Shaping a minibinder against a GntR family regulator

The binder covers a mostly helical surface on a GntR family transcriptional regulator from Rhodobacterales. Leucine, isoleucine, alanine and phenylalanine form a nonpolar strip there, bordered by polar and charged side chains and an adjoining loop.

Target sequence: MSEPSIKPAAIAEIIAEEIIRGDIAQGARLGQDHIAERFNCSHVPVREALQRLVQMELATFIPKRGVRAFSLSDADQDDILEMRLALEPMALTKAVANFTPEDMQQMEIFRLACDNAKDPISWEKANRQFHLEILKPCARPLLLGRIEQLQRLSAQRFHARWRETWRSTSDKDHVAILHAMERREDKTAATILRRHLSRG

Starting binder, 88 residues: MSEKAKKVRKVLEEFLKNKDLKELWKRLEKVLGEDIPDEEIKRLFEKVVKKYDPEEIVDAILEYMEIYGLDFVMAMLFAIYEVSREKR

A model of the two together, with the target as the first chain:
């Protein structure tokens, strides 16, 4: 009893990242018994965590087969990228008008974390957060929530395709985006972001 | 716990006593070598320790290094983020 019981949200986040990284295969069964044993907890928080994963669109309930990790095709990933290209430059334009010096500091932290990451898993986490932080000053909760979800799903392609050949080449675009934002050049920032996302 | 993390702890604990930034970086360079933060990251740390409580930042750095296994630069960046976000 020396360990605190884990909460459903924490279980869901751990499993979500494992699905995104490919540690849990696409379409794999998410069994309540195995998860409860793994986290040393009852089935109640596990069932709640699985419901969260379904709500996050990282798992699906399939009748007679239970809860399964998501399965994203290349076409699905292309659709995700198209949605990001439509939404993120627009959100960035709004963020450029509103950010504070504290907001810029948060963006710079994750730009620096990307530049200093020593492995692809750490890099991808920092990169995902950088792309979210630059948009947060748009102050549109529904928009940000959908974008964050798309960014999480998009990370699956990085881990499936690019992780083994990873290198730190995106730092020039991150610097350029923040430079344009500091100058309040919203169209320039959005254009750079669009091209940045299209490369990868 | 790595020997490097133990040496970093000693340097940071001394910094909390004397608040001497030049001595901090001088001692950290001996421990970290090429893993020393660049000037941009150093300036960020210096700005934040003047604005927020240095003890909270140092405690977070050590937690990220000792419990979560992050290297010093990443531990520092995440610590700064955590403390800055909480304080507004």
């Amino acid at each position: 009893m020396s360990e605190p019981s884990i909460k459903p949200a924490a279980i869901a986040e751990i499993i979500a990242e494992e699905i995104i990284r490919g540690d849990i295969a696409q379409g794999a069964r998410l069994g309540q018994d195995h998860i409860a044993e793994r986290f040393n907890c009852s089935h109640v928080p596990v069932r709640e965590a699985l419901q969260r994963l379904v709500q996050m669109e990282l798992a699906t309930f399939i009748p007679k087969r239970g809860v399964r990790a998501f399965s994203l095709s290349d076409a699905d990933q292309d659709d995700i990228l198209e949605m990001r290209l439509a939404l993120e430059p627009m959100a960035l334009t709004k963020a450029v008008a509103n950010f504070t010096p504290e907001d810029m500091q948060q963006m710079e932290i994750f730009r620096l974390a990307c530049d200093n990451a020593k492995d692809p898993i750490s890099w991808e986490k920092a990169n995902r957060q950088f792309h979210l932080e630059i948009l947060k000053p748009c102050a549109r909760p529904l928009l940000l929530g959908r974008i964050e979800q798309l960014q999480r799903l998009s990370a699956q392609r990085f881990h499936a395709r690019w992780r083994e050949t990873w290198r730190s080449t995106s730092d020039k675009d991150h610097v350029a985006i923040l430079h344009a934002m500091e100058r309040r050049e919203d169209k320039t920032a959005a254009t750079i972001l669009r091209r940045h996302l299209s490369r990868g | 716990m790595s020997e490097k993390a133990k040496k970093v702890r000693k340097v940071l604990e001394e910094f909390l006593k004397n608040k001497d930034l030049k001595e901090l970086w001088k001692r950290l360079e001996k421990v970290l070598g090429e893993d020393i933060p660049d000037e941009e990251i150093k300036r960020l740390f210096e700005k934040v320790v003047k604005k927020y409580d240095p003890e909270e930042i140092v405690d977070a750095i050590l937690e990220y290094m000792e419990i979560y296994g992050l290297d010093f630069v990443m531990a520092m960046l995440f610590a700064i983020y955590e403390v800055s976000r909480e304080k507004r």

All structures here are computed, and the effect of each mutation is inferred from a predicted complex rather than measured.

The binder's fifth helix lays V73, M74, L77, F78 and Y81 along the target helix that bears I109, F110, L112 and A113. Its third helix lies alongside. Binder E40 forms a salt bridge with target R111, and binder D35, in a loop, forms another with target K118. Each step mutates the current lead, which at first is the starting binder.

The first step is M74F, in the fifth helix, where methionine rests against target A113, N116 and A117. The prediction is that binding goes down. Phenylalanine keeps A113 and A117, reaches target S122 and A126, and loses N116. A rigid ring may fit among these small residues less comfortably than a flexible chain does. The mutation is dropped.

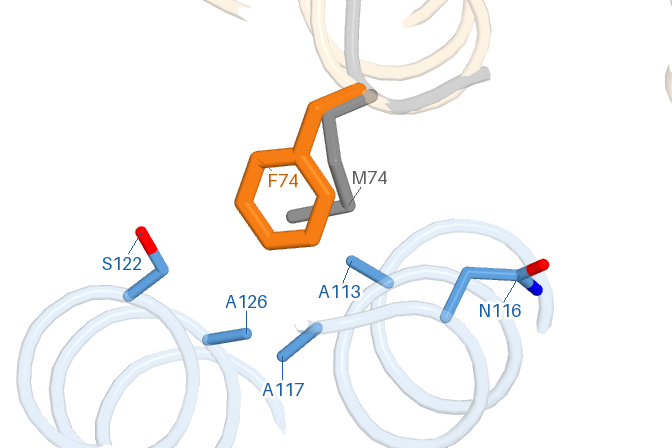
M74F near target A113, N116, A117, S122 and A126, with the old side chain gray, the new one orange and target residues blue. Here and below, any dashes link polar atoms that lie close in one sampled model; the text follows the consensus of the predictions, so the two can differ.

Step two combines I41L, Y52M, L77F and R85Q. Binder I41 touches target L112, L77 sits on target L112 and A113, R85 grazes target Q106, and Y52 has no lasting partner. Modeling suggests that the binder retains its affinity. F77 extends to target I109 and N116, but L41 lets go of L112 and the E40 salt bridge disappears. Gains and losses may cancel, and the current lead stays.

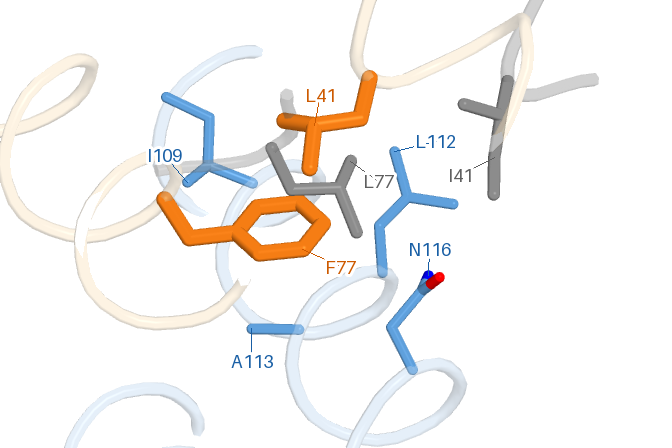
L77F and I41L beside target I109, L112, A113 and N116.

Step three pairs Y81V with S84M. Binder Y81 lies against target Q106, I109 and F110 and hydrogen bonds to target E133, while S84 only brushes target Q105 and Q106. Carrying both, the modeled complex appears far less stable than the current lead. The binder finds no dependable placement. Valine has neither tyrosine's broad ring nor its hydroxyl, a plausible cause, though S84M may contribute. The pair is discarded.

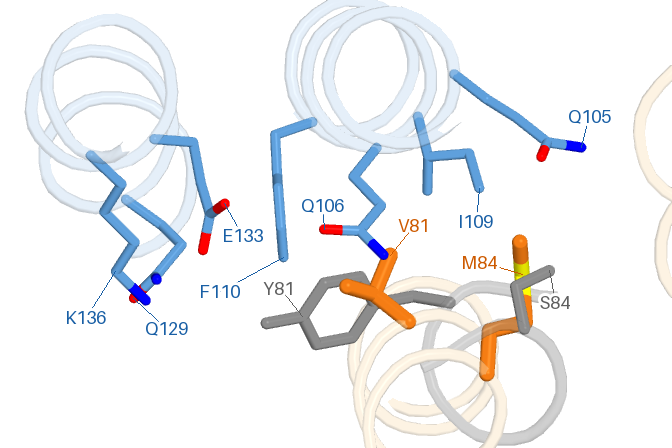
Y81V and S84M with target Q105, Q106, I109, F110 and E133.

Step four makes E40H, L44Y, D71N and L77H. Binder E40 bridges to target R111, L44 meets target Q105, D71 skims target K118, and L77 covers target L112 and A113. This variant is predicted to bind far less tightly. The binder shifts and H40 lacks the salt bridge. H77 hydrogen bonds to target N116 and the backbone of I109, but Y81 loses its contact with I109. The new bonds apparently cannot offset the disturbance, and none of these mutations is kept.

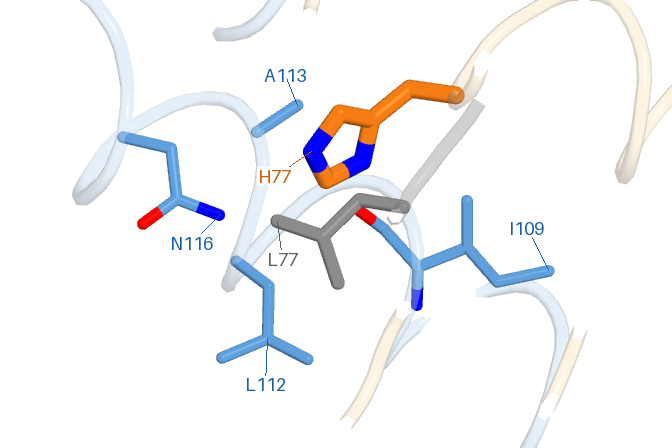
L77H among target I109, L112, A113 and N116.

Step five brings D71E, L77G, S84N and R85I. Of the residues replaced, only L77 presses firmly on the target, and the others lightly touch target K118, Q105 or Q106. With these in place, computed binding is much weaker. No reliable arrangement emerges. Glycine removes the side chain covering target L112 and A113 and tends to loosen helices, making it the chief suspect. The current lead stands.

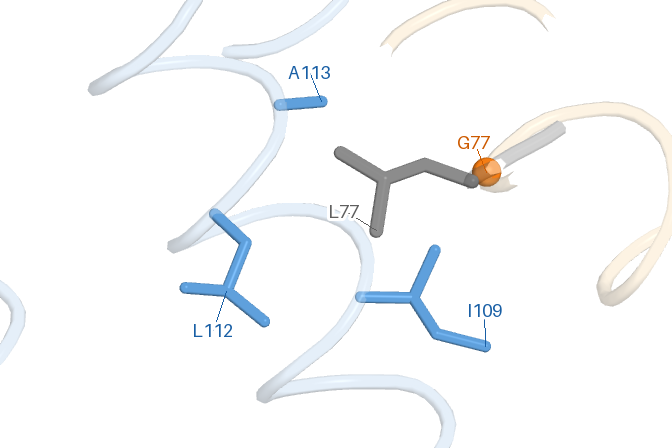
L77G, overlaid on the earlier design's pose, with target I109, L112 and A113.

Step six tries E40T, D71W, V73T and Y81L. It replaces the binder's partners for target R111 and N116, the loop aspartate near target K118, and the tyrosine that reaches target E133. The forecast is a steep drop in binding. The model cannot settle on a complex. Threonine cannot form a salt bridge and leucine cannot hydrogen bond through its side chain, so either loss could matter. The set is rejected.

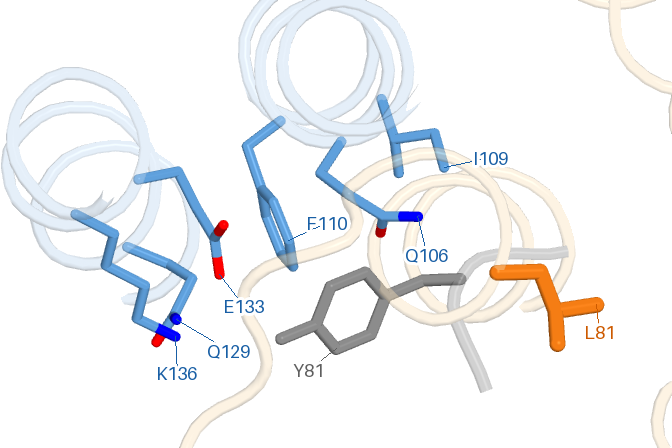
Y81L, overlaid on the earlier design's pose, with target Q106, I109, F110 and E133.

Step seven joins V48L, in the third helix, with D71S. The old residues make only glancing contact, with target Q105 and K118 respectively. Modeling suggests that the binder loses affinity. L48 now leans on Q105, binder S84 hydrogen bonds to target Q106, and binder R88 pairs with target D103. However, the bridge from binder D35 to target K118 breaks, which may outweigh those gains. Neither mutation is retained.

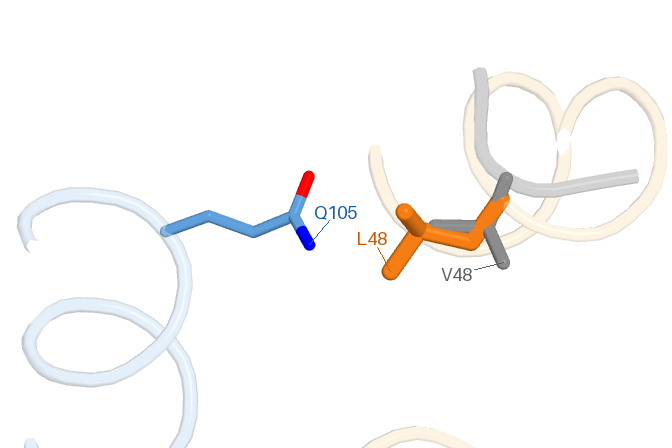
V48L next to target Q105.

Step eight is L77Y alone, replacing the leucine over target L112 and A113. Carrying it, the predicted complex appears far less stable. The binder's position becomes uncertain. Phenylalanine was accommodated here in step two, albeit with other mutations, so the ring alone is probably not the obstacle. Tyrosine's hydroxyl may add too much length or bring a polar group into a nonpolar site. L77 remains.

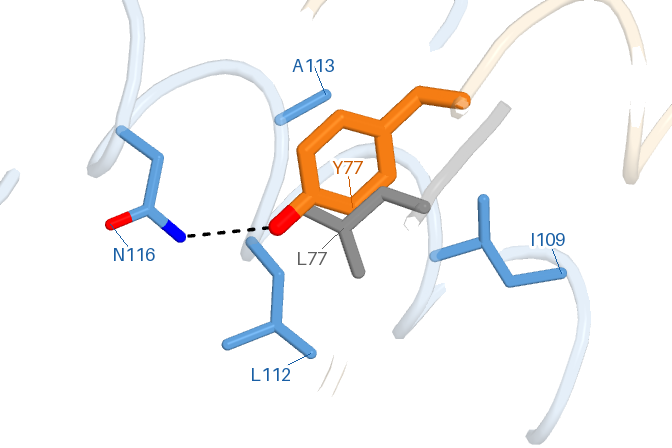
L77Y facing target I109, L112, A113 and N116.

Step nine combines I41F and Y81T, changing the isoleucine on target L112 and the tyrosine beside target F110 and E133. The variant is expected to bind much less tightly than the current lead. It yields no trustworthy complex. Threonine has a hydroxyl but is probably too short to deliver it to E133, and the bulk of F41 could also interfere. Both are set aside.

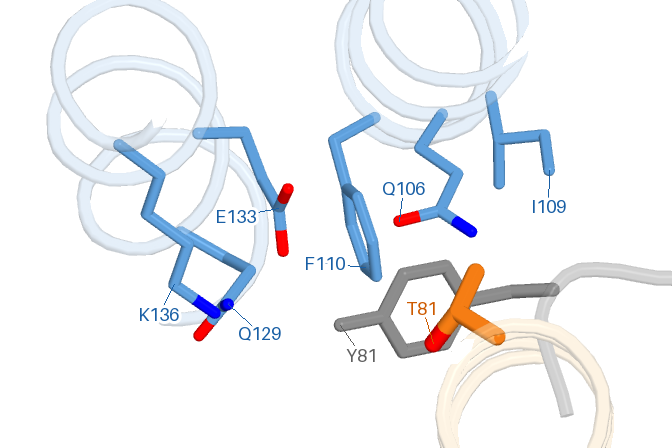
Y81T with target Q106, I109, F110 and E133.

Step ten introduces L44F, M74K, L77E and R88Q. Binder L44 contacts target Q105, M74 and L77 flank target A113, and the terminal R88 just reaches target E102. With these in place, predicted binding is far weaker. The binder is not placed convincingly. Burying charges at 74 and 77 would strip them of water, a likely penalty, although neither is tested alone. The current lead is unchanged.

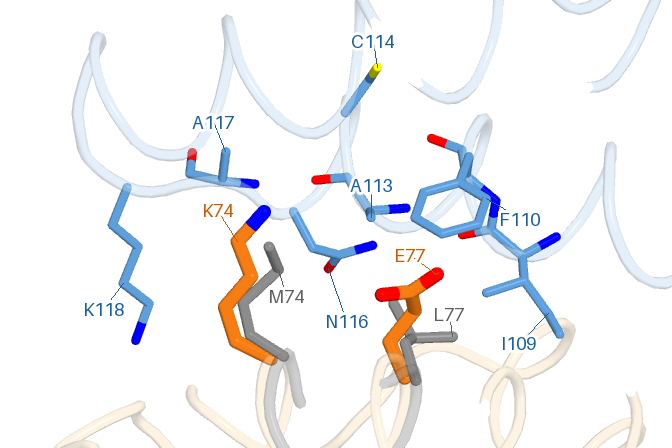
M74K and L77E, overlaid on the earlier design's pose, near target I109, F110, A113, N116 and A117.

Step eleven makes only Y81I, exchanging the ring that spans target Q106, I109, F110 and E133. The computed verdict is that binding falls sharply. No well-defined complex forms in the model. This isolates position 81 and shows that nonpolar character is insufficient there. The site seems to need tyrosine's flat shape, its far-reaching hydroxyl, or both, and Y81 stays.

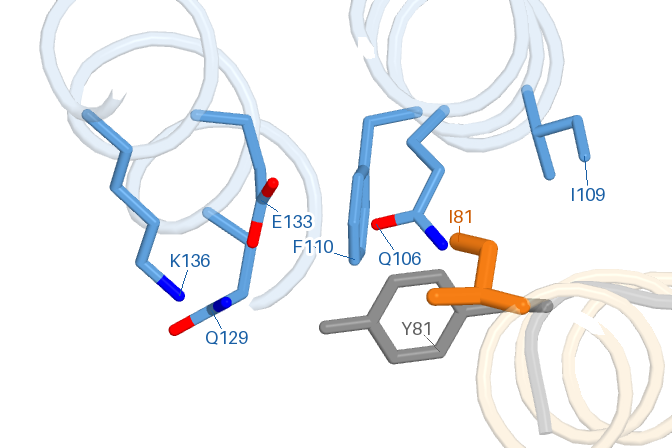
Y81I with target Q106, I109, F110 and E133.

Step twelve pairs I80P and R85I, at fifth-helix positions that merely brush target I109 and Q106. Modeling suggests a large loss of affinity. The docking is unresolved. Proline lacks the backbone NH that a helix needs, so it probably distorts the segment holding L77 and Y81, though R85I is not cleared. Neither goes forward.

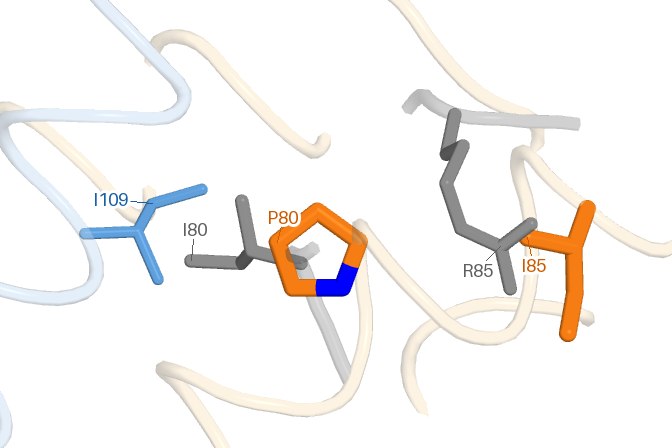
I80P and R85I, overlaid on the earlier design's pose, with target I109.

Step thirteen is M74Q, again replacing the methionine against target A113, N116 and A117. Carrying it, the modeled complex appears more stable than the current lead. Glutamine hydrogen bonds to the backbone of A113 and touches target S122. Binder Y68 also settles against target A10 and E13. Glutamine is flexible like methionine, uncharged unlike lysine, and offers an amide that phenylalanine lacks, which may explain the fit. This variant becomes the current lead.

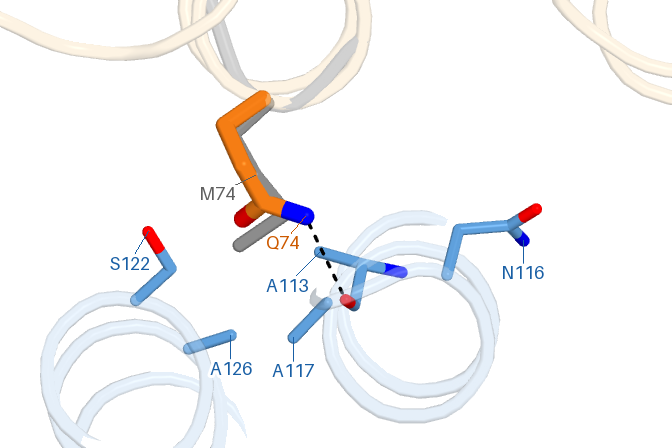
M74Q, with the two binders superposed, near target A113, N116, A117 and S122.

Step fourteen makes D35E, D38N, K47V and Y81K. Binder D35 bridges to target K118, D38 grazes target N116, K47 has no regular partner, and Y81 now hydrogen bonds to target K136 as well as E133. The variant is predicted to bind far less tightly. Its placement is unreliable. Lysine could in principle pair with E133, but it lacks the ring and would bring a like charge toward K136. Losing tyrosine is the likeliest cause, and the set is dropped.

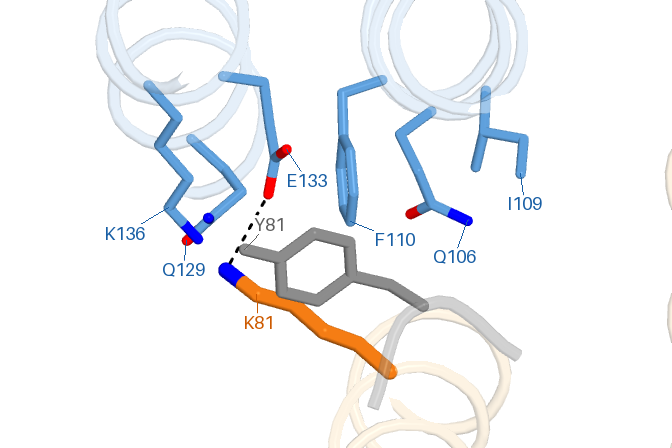
Y81K with target I109, F110, E133 and K136.

Step fifteen combines D38N with V48F. Binder D38 sits in a loop at the fringe of target N116, and V48 makes no persistent contact in the current lead. With both in place, predicted binding is stronger. N38 hydrogen bonds to N116 and F48 rests on target Q105, while binder I80 closes on target I109 and the backbone of binder E34 bonds to target K118. An amide can both donate and accept hydrogen bonds, and a ring reaches farther than valine. Either could help, and both join the current lead.

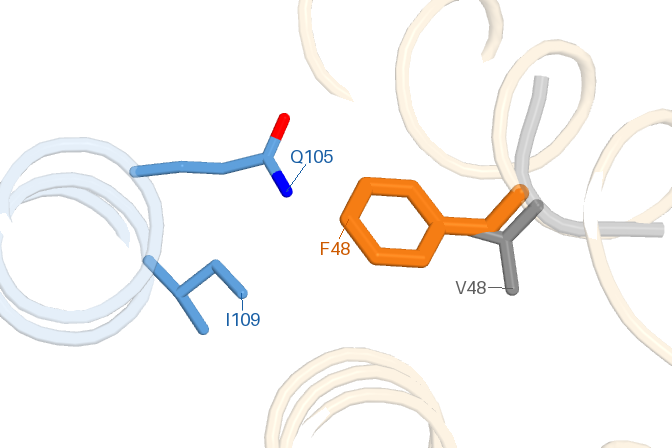
V48F beside target Q105 and I109.

Step sixteen brings K42Q, K47E, I80L and R85K. Binder K42 is free of the target, K47 now hydrogen bonds to target Q105, I80 lies against target I109, and R85 skirts target Q106. The prediction is that binding goes up. Yet Q42 has no partner, the other new residues touch only lightly, and the E34 backbone bond is lost. The contacts do not explain the gain. All four mutations are carried forward.

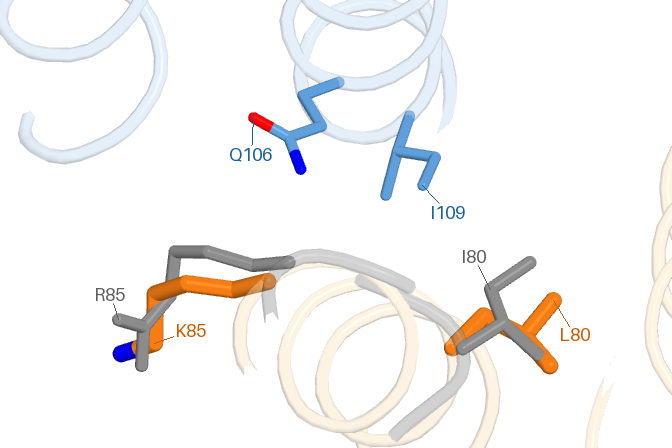
R85K and I80L near target Q106 and I109.

Step seventeen tries L44N, E47L, V73A and R88K. The first three old residues lightly touch target Q105, I109, L112 or N116, whereas binder R88 now forms a salt bridge with target D103 and a hydrogen bond with target Q106. Modeling suggests that the binder loses much of its affinity. K88 makes neither bond, and the links from binder D35 to target K118 and binder N38 to target N116 also vanish. Arginine's branched tip may hold two partners better than lysine can, but the damage is too widespread to pin on one mutation. The current lead is kept.

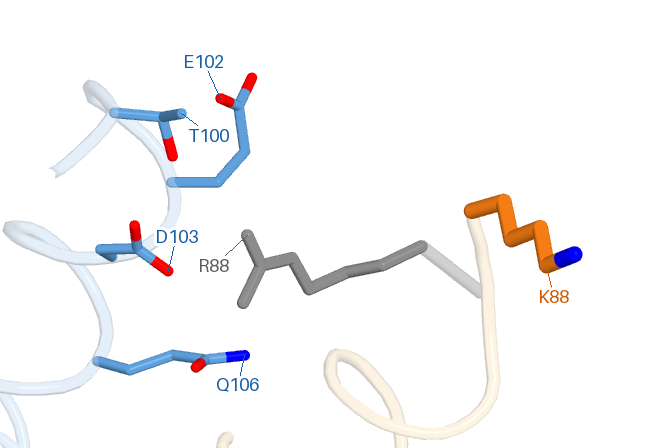
R88K with target T100, E102, D103 and Q106.

Step eighteen is G69E, at a binder loop glycine with no stable target contact. Carrying it, the predicted complex appears about as stable as the current lead. Glutamate finds no partner either, presumably remaining in solvent, and it is not adopted.

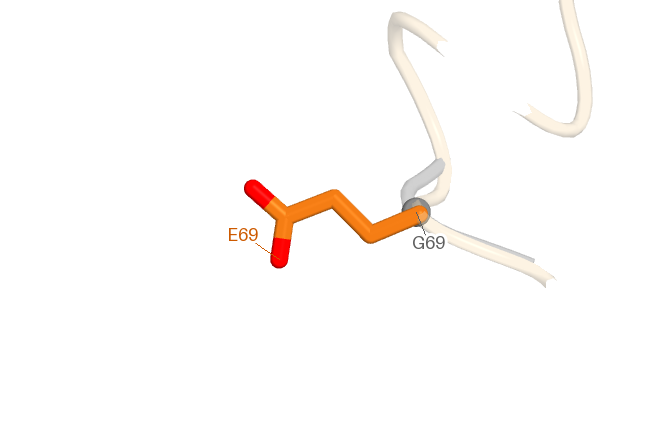
G69E, with no target residue close enough to be drawn.

The best design is the one from step sixteen, carrying D38N, K42Q, K47E, V48F, M74Q, I80L and R85K. It is predicted to bind far better than the starting binder, with a confidently modeled interface.

Final sequence: MSEKAKKVRKVLEEFLKNKDLKELWKRLEKVLGEDIPNEEIQRLFEEFVKKYDPEEIVDAILEYMEIYGLDFVQAMLFALYEVSKEKR

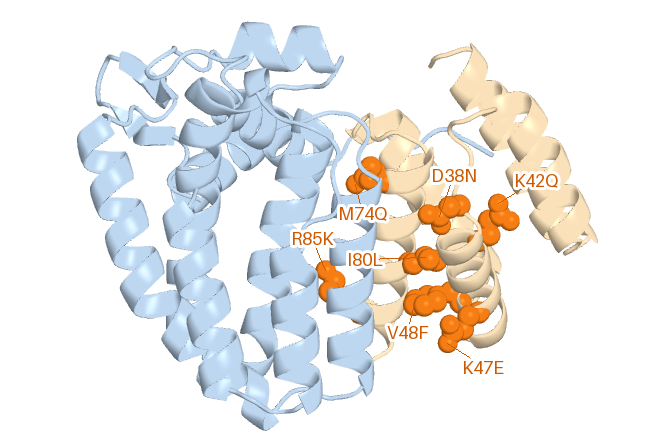
The whole final complex, with the target pale blue, the binder pale orange and side chains that differ from the start as orange spheres.

The predictions favor a binder that covers target I109, F110, L112 and A113 from an unbroken helix. Tyrosine at binder position 81 lies on I109 and F110 and hydrogen bonds to target E133 and K136, and every variant lacking it fares far worse. Position 77 suits a nonpolar side chain, leucine or possibly phenylalanine, with binder F78 next to it on target F110 and K125. Position 74 favors glutamine, whose amide reaches the backbone of target A113.

Around this core, the models favor asparagine at binder position 38 for target N116 together with phenylalanine at 48 for target Q105 and I109. Binder Y68 covers target A10, E13 and I14. Salt bridges secure the rim, from binder D35, E40 and R88 to target K118, R111 and D103. The predictions argue against aliphatic replacements at 81, tyrosine at 77 and phenylalanine at 74. Less directly, they caution against charges at 74 or 77, glycine or proline within the fifth helix, and new contacts that come at the cost of the rim's salt bridges.